The starting design is a nanobody (VHH) directed at a TRAM domain-containing protein.

Target sequence: MSDPIEESIALTLTESVGEEITVVAMKSRKQSSLPYSRLPSGKIVLFEERDPFSYRIKPGDVVDCVIKIVKPSYIIVKPIRIRRR

Starting nanobody: QVQLQESGGGLVQPGGSLRLSCAASGRIPGVTSGSWFRQAPGKEREFVAVAFIRSGYTFYADSVQGRFTVSRDDAKNTVYLQMNSLKPEDTAVYYCAIRVRIGEFLRITYWGQGTQVTVSA

Residues are numbered sequentially along each chain, not by an antibody scheme. Every structure, gain, loss and neutral result here is computed rather than measured.

The nanobody sits mainly on the target's strands. Its Thr32 and Ser33, in CDR1, hydrogen bond to target Glu20. In CDR3, Arg99, Arg101 and Arg107 form salt bridges to the target's acidic Glu19, Glu20 and Asp64. The CDR2 aromatics Phe52, Tyr57 and Phe59 cover a patch including target Val17, Val66 and Ile80.

## Candidate 1

The I108F/T109S variant, modelled with the target, seems to bind about as well as the starting design. Neither original CDR3 residue has a steady contact, and their replacements only graze target Ile5, Ser8 and Ile9. The starting design remains the baseline.

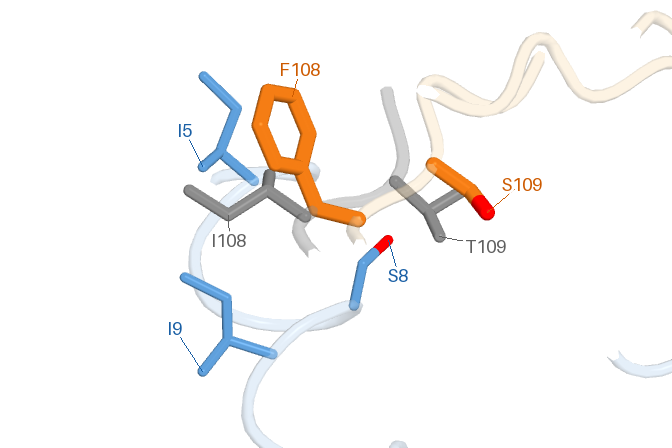
I108F and T109S near target Ile5, Ser8 and Ile9, with old side chains gray, new ones orange and target residues blue. In every panel, a dashed line is a polar contact in that particular model; only those that persist from model to model count as bonds in the text.

## Candidate 2

As a result of F52L and F59W, predicted affinity falls sharply. In the baseline, Phe52 rests on target Glu20, Val66 and Ile80, and Phe59 on target Val17 and Lys68. The variant cannot be placed reliably, so its contacts are unknown.

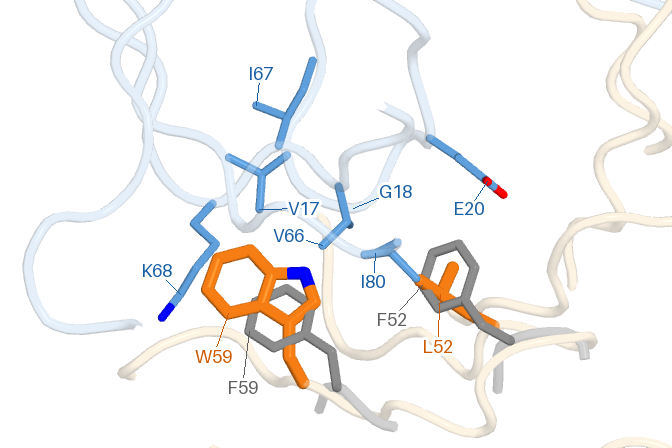
F52L and F59W beside target Val17, Glu20, Val66, Lys68 and Ile80.

## Candidate 3

When Y57W and R99Y enter the baseline, predicted binding is greatly weakened. Tyr57 originally lies against target Lys78 and Ile80, while Arg99 pairs with target Glu19. No dependable pose emerges, but added bulk or lost charge could be responsible.

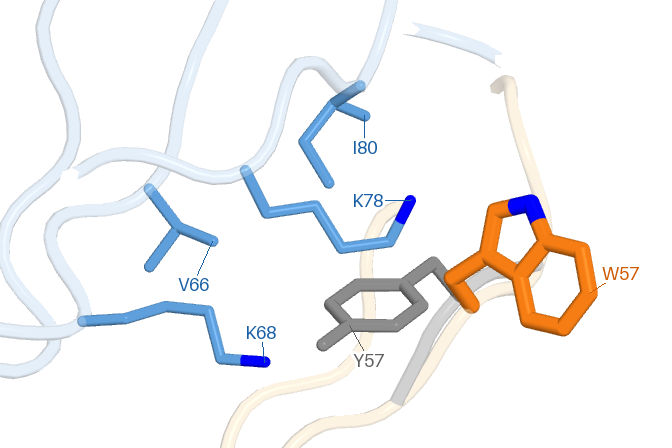
Y57W, overlaid on the baseline pose, near target Val66, Lys78 and Ile80.

## Candidate 4

The modelled F52V/S55N variant is seemingly a stronger binder. Val52 only brushes target Val66 and Ile80, where phenylalanine packed, while Asn55 settles against Ile80, which serine hardly reached. Binder Arg54 also meets that isoleucine, Glu104 gains a salt bridge to target Arg83, and Arg107 a backbone hydrogen bond to target Thr12.

Together the mutations may let CDR2 seat better. Both join the baseline.

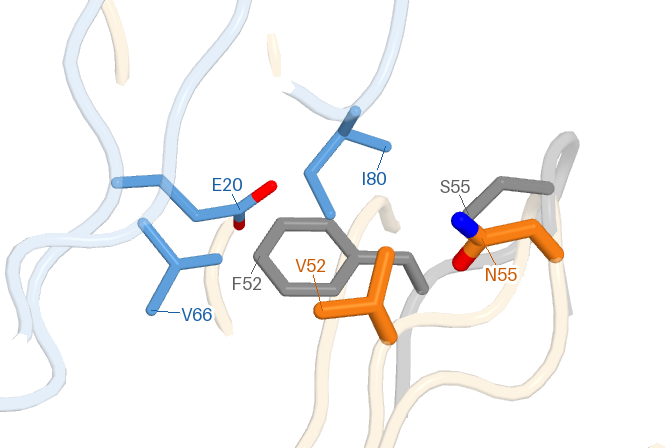
F52V and S55N beside target Glu20, Val66 and Ile80.

## Candidate 5

With F59H and R99L, much of the predicted affinity is lost. Histidine puts a more polar ring where Phe59 meets target Lys68, and leucine cannot form the salt bridge to target Glu19. The new pose is too uncertain to interpret.

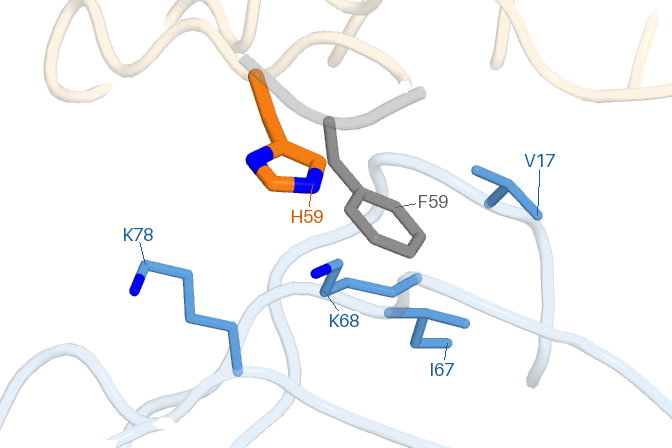
F59H near target Val17, Lys68 and Lys78.

## Candidate 6

When F59W and R99K are introduced, computed binding is far weaker, with no reliable pose. Lysine keeps the charge facing target Glu19, so arginine's reach may matter, or tryptophan may fit poorly beside target Lys68.

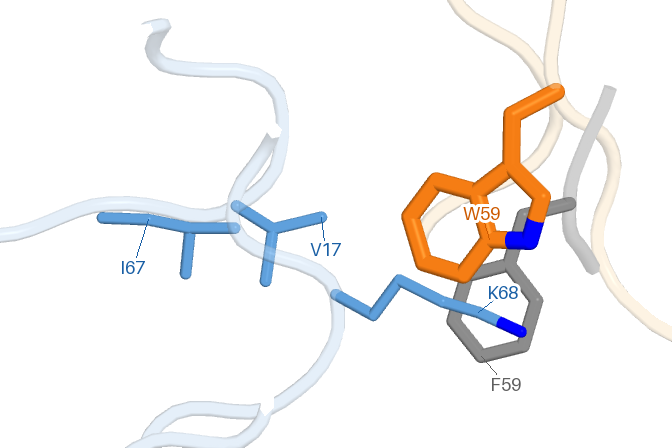
F59W beside target Val17, Ile67 and Lys68.

## Candidate 7

The F105Y/Y110F variant appears a much weaker binder in the modelled complex. Tyr105 keeps the packing on target Thr22, Val24 and Val62, but Phe110 loses tyrosine's contact with target Ile9. The salt bridge to target Arg83 gives way to a backbone hydrogen bond, and the bond to target Thr12 disappears. Adding one hydroxyl and removing another may unsettle CDR3.

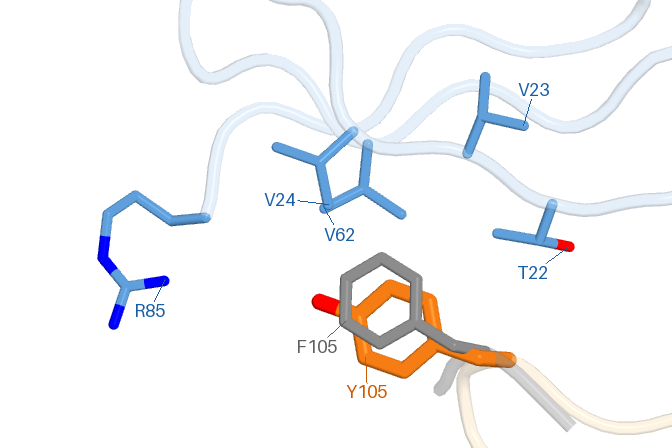
F105Y beside target Thr22, Val24 and Val62.

## Candidate 8

As a result of S33L and Y110W, predicted affinity drops steeply. Leucine cannot make serine's side-chain hydrogen bond to target Glu20, and tryptophan enlarges the ring that lay on target Ile9. Without a trustworthy pose, either explanation is tentative.

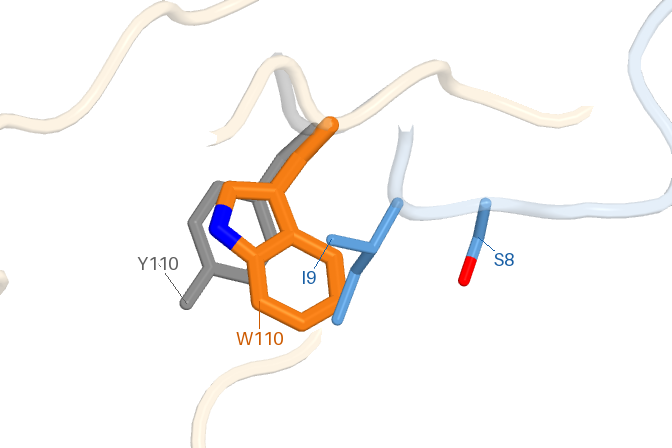
Y110W, overlaid on the baseline pose, near target Ser8 and Ile9.

## Candidate 9

When S33A and R101S enter the baseline, predicted binding is severely weakened, and no clear pose is found. The mutations remove a hydroxyl bonded to target Glu20 and a charge paired with target Asp64, plausibly loosening the hold on the acidic patch.

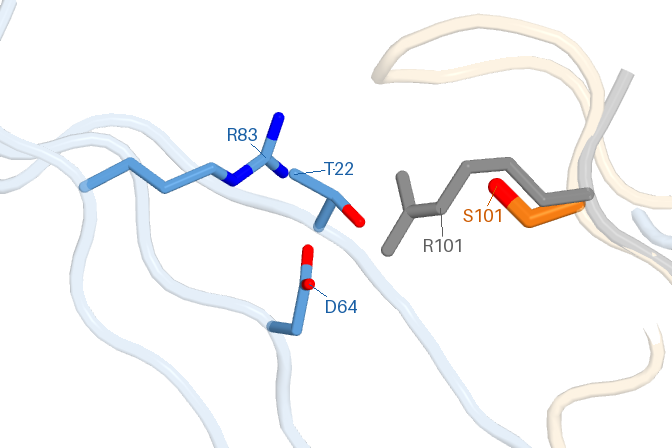
R101S, overlaid on the baseline pose, near target Thr22, Asp64 and Arg83.

## Candidate 10

The R54Y/L106G variant, modelled with the target, seems to bind more strongly. Tyr54 lies against target Ile80 and Arg81 as arginine did, but without bringing two positive charges together, which probably helps. Gly106 gives up only a glancing contact with target Leu11. Elsewhere, binder Glu104 trades its salt bridge to target Arg83 for a backbone hydrogen bond, and Tyr110 leaves target Ile9. Both mutations are carried forward.

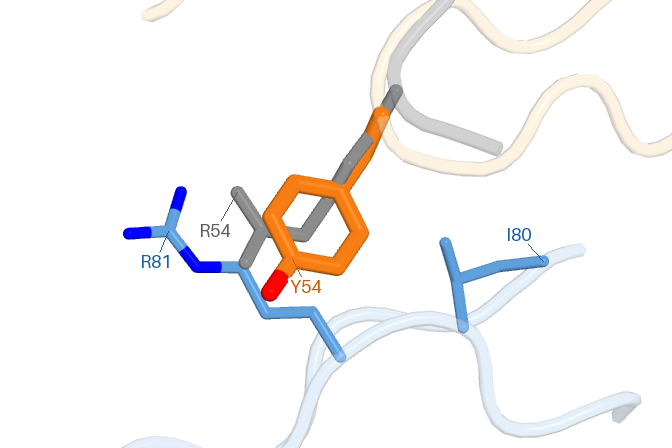
R54Y beside target Ile80 and Arg81.

## Candidate 11

Following Y57S and I102P, computed affinity falls heavily and the pose becomes uncertain. Serine is too small to cover target Val66, Lys78 and Ile80 as Tyr57 does. Binder Ile102 has no steady contact, though proline could distort CDR3.

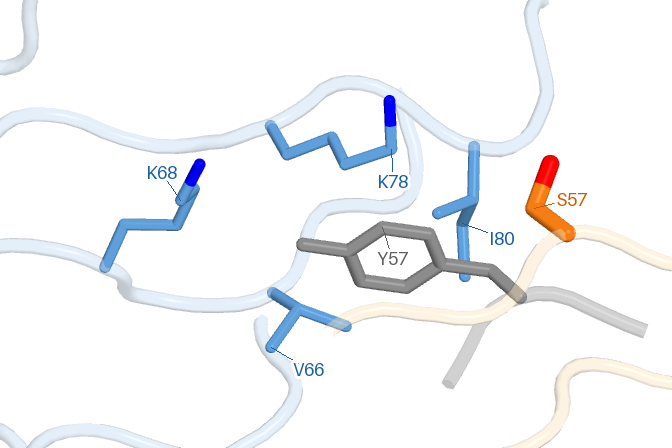
Y57S near target Val66, Lys78 and Ile80.

## Candidate 12

When F59I and Y110F are introduced, predicted binding is much poorer. Position 59 moves from target Val17 and Lys68 to Val66 and Lys78, while position 110 loses its faint touch on target Ser8. The pose shifts, taking binder Tyr54 and Tyr57 off target Ile80, which may explain the loss.

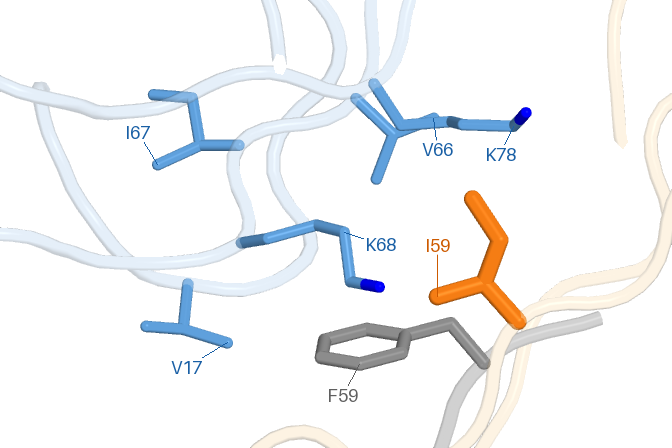
F59I among target Val17, Val66, Lys68 and Lys78.

## Candidate 13

The modelled R107Y/I108E variant is seemingly no different as a binder. Tyr107 forfeits the salt bridges to target Glu20 and Asp64, but still packs against Glu20 and hydrogen bonds to target Thr22. New packing on target Ile21 may compensate. Glu108 loses only marginal contacts, and the baseline stays unchanged.

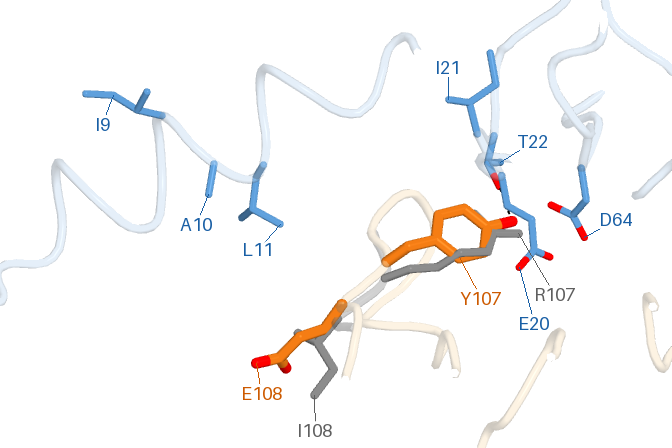
R107Y and I108E near target Ile9, Glu20, Ile21, Thr22 and Asp64.

## Candidate 14

As a result of E104Y and T109Y, predicted affinity declines greatly. Tyr104 adds contact with target Val62. Tyr109 moves its backbone hydrogen bond from target Ala10 to Ser8 and presses on target Leu13 and Glu19. Binder Arg99 and Arg107 exchange glutamate partners, suggesting that the added bulk disturbs the charge network.

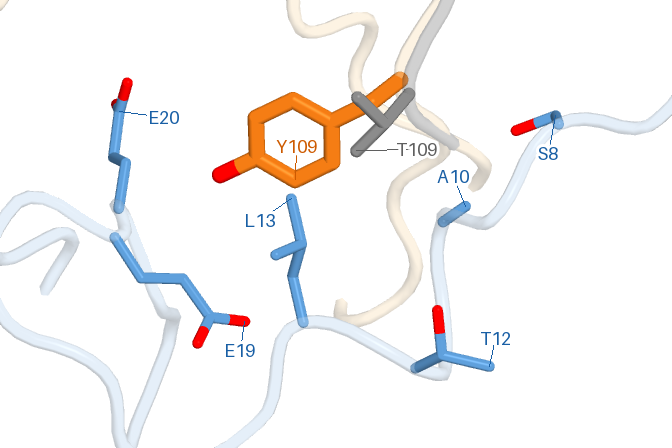
T109Y near target Ser8, Ala10, Leu13 and Glu19.

## Candidate 15

When Y57M and R101Y enter the baseline, computed binding weakens sharply. Met57 retains target Val66 and Ile80 but loses Lys78, and Tyr101 reduces the salt bridge with target Asp64 to a hydrogen bond. Extra contacts from binder Asn55 and Phe59 apparently do not compensate.

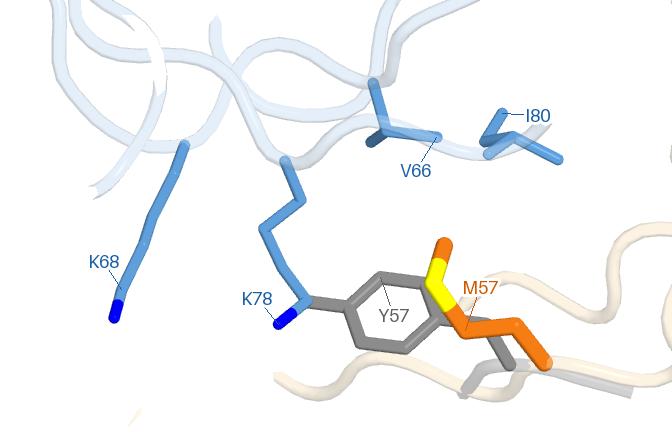
Y57M beside target Val66, Lys78 and Ile80.

## Candidate 16

The Y54R/R107Y variant is seemingly a weaker binder when modelled. Arg54 restores the like charge beside target Arg81, and Tyr107 again trades salt bridges for packing. Since R107Y is tolerated in candidate 13, repulsion at position 54 is the likelier cause.

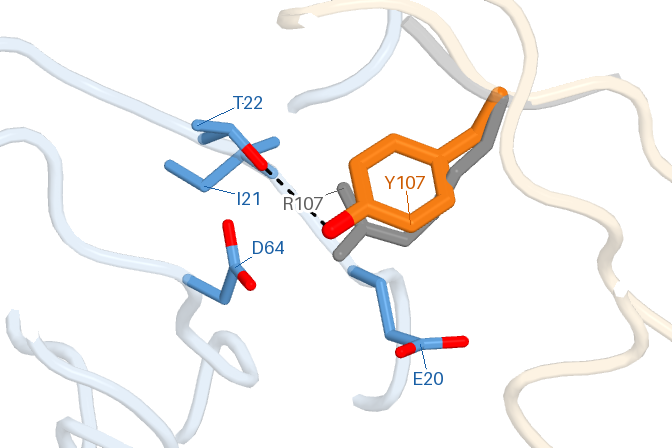
R107Y near target Glu20, Ile21, Thr22 and Asp64, with the baseline overlaid on the new pose.

## Candidate 17

With Y57L and Y110W, much predicted affinity is lost. Leu57 keeps target Lys78 but no longer covers Val66 or Ile80. Trp110, like the tyrosine before it, only skims the helix around target Ser8, so it probably offers little in return.

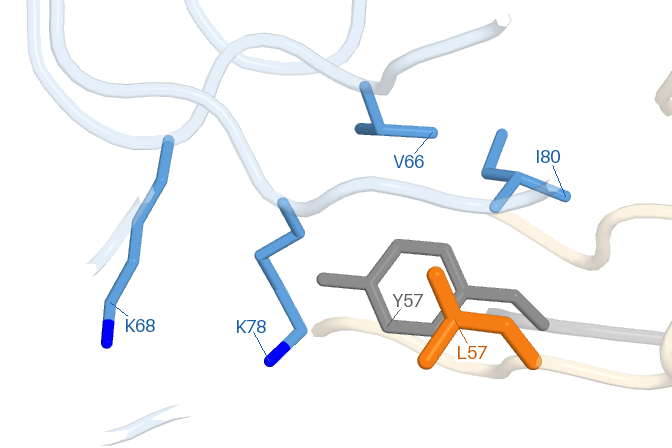
Y57L beside target Val66, Lys78 and Ile80.

## Candidate 18

When T32Y and R99Q are introduced, predicted binding is greatly reduced. Tyr32 loses the hydrogen bond to target Glu20. Gln99 bonds to that glutamate's backbone, but the salt bridge to target Glu19 is gone. Either loss at the acidic patch could matter.

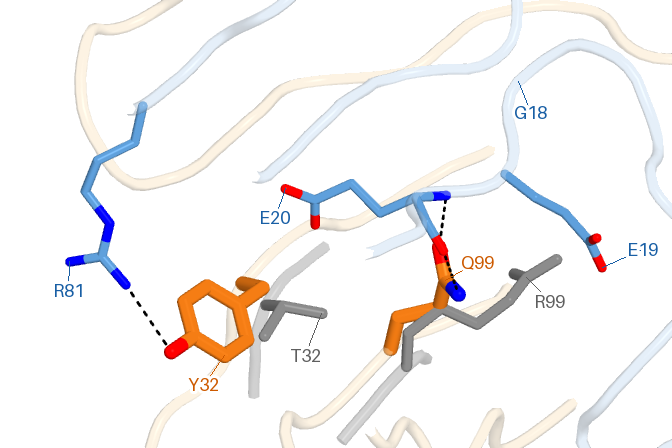
T32Y and R99Q near target Glu19, Glu20 and Arg81.

## What this target wants

The best design is candidate 10, which carries F52V, R54Y, S55N and L106G and is predicted to bind far better than the start.

Final nanobody: QVQLQESGGGLVQPGGSLRLSCAASGRIPGVTSGSWFRQAPGKEREFVAVAVIYNGYTFYADSVQGRFTVSRDDAKNTVYLQMNSLKPEDTAVYYCAIRVRIGEFGRITYWGQGTQVTVSA

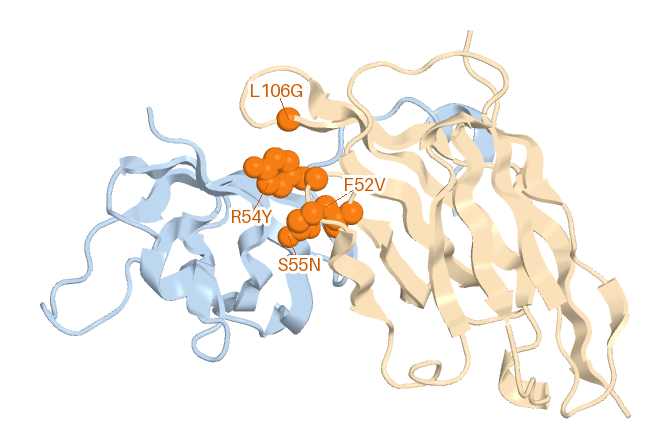
The final complex, with the target pale blue, the binder pale orange and mutated side chains as orange spheres.

Because mutations come in pairs, single-position preferences are inferences. Opposite target Glu19, Glu20 and Asp64, the predictions favor arginines at binder positions 99 and 101 and small hydroxyl side chains at 32 and 33. Position 107 appears to accept arginine or tyrosine.

Around target Val66 and Ile80, they favor a compact Val52 together with Asn55, an uncharged Tyr54, and Tyr57. Binder Phe59 and Phe105 cover further hydrophobic surface at target Val17 and Val62, respectively.

The predictions argue against placing positive charge beside target Arg81, replacing the rings at binder positions 57 and 59, or adding bulk at 104 and 109 together. They also favor keeping binder Tyr110, although its sparse contacts do not explain why.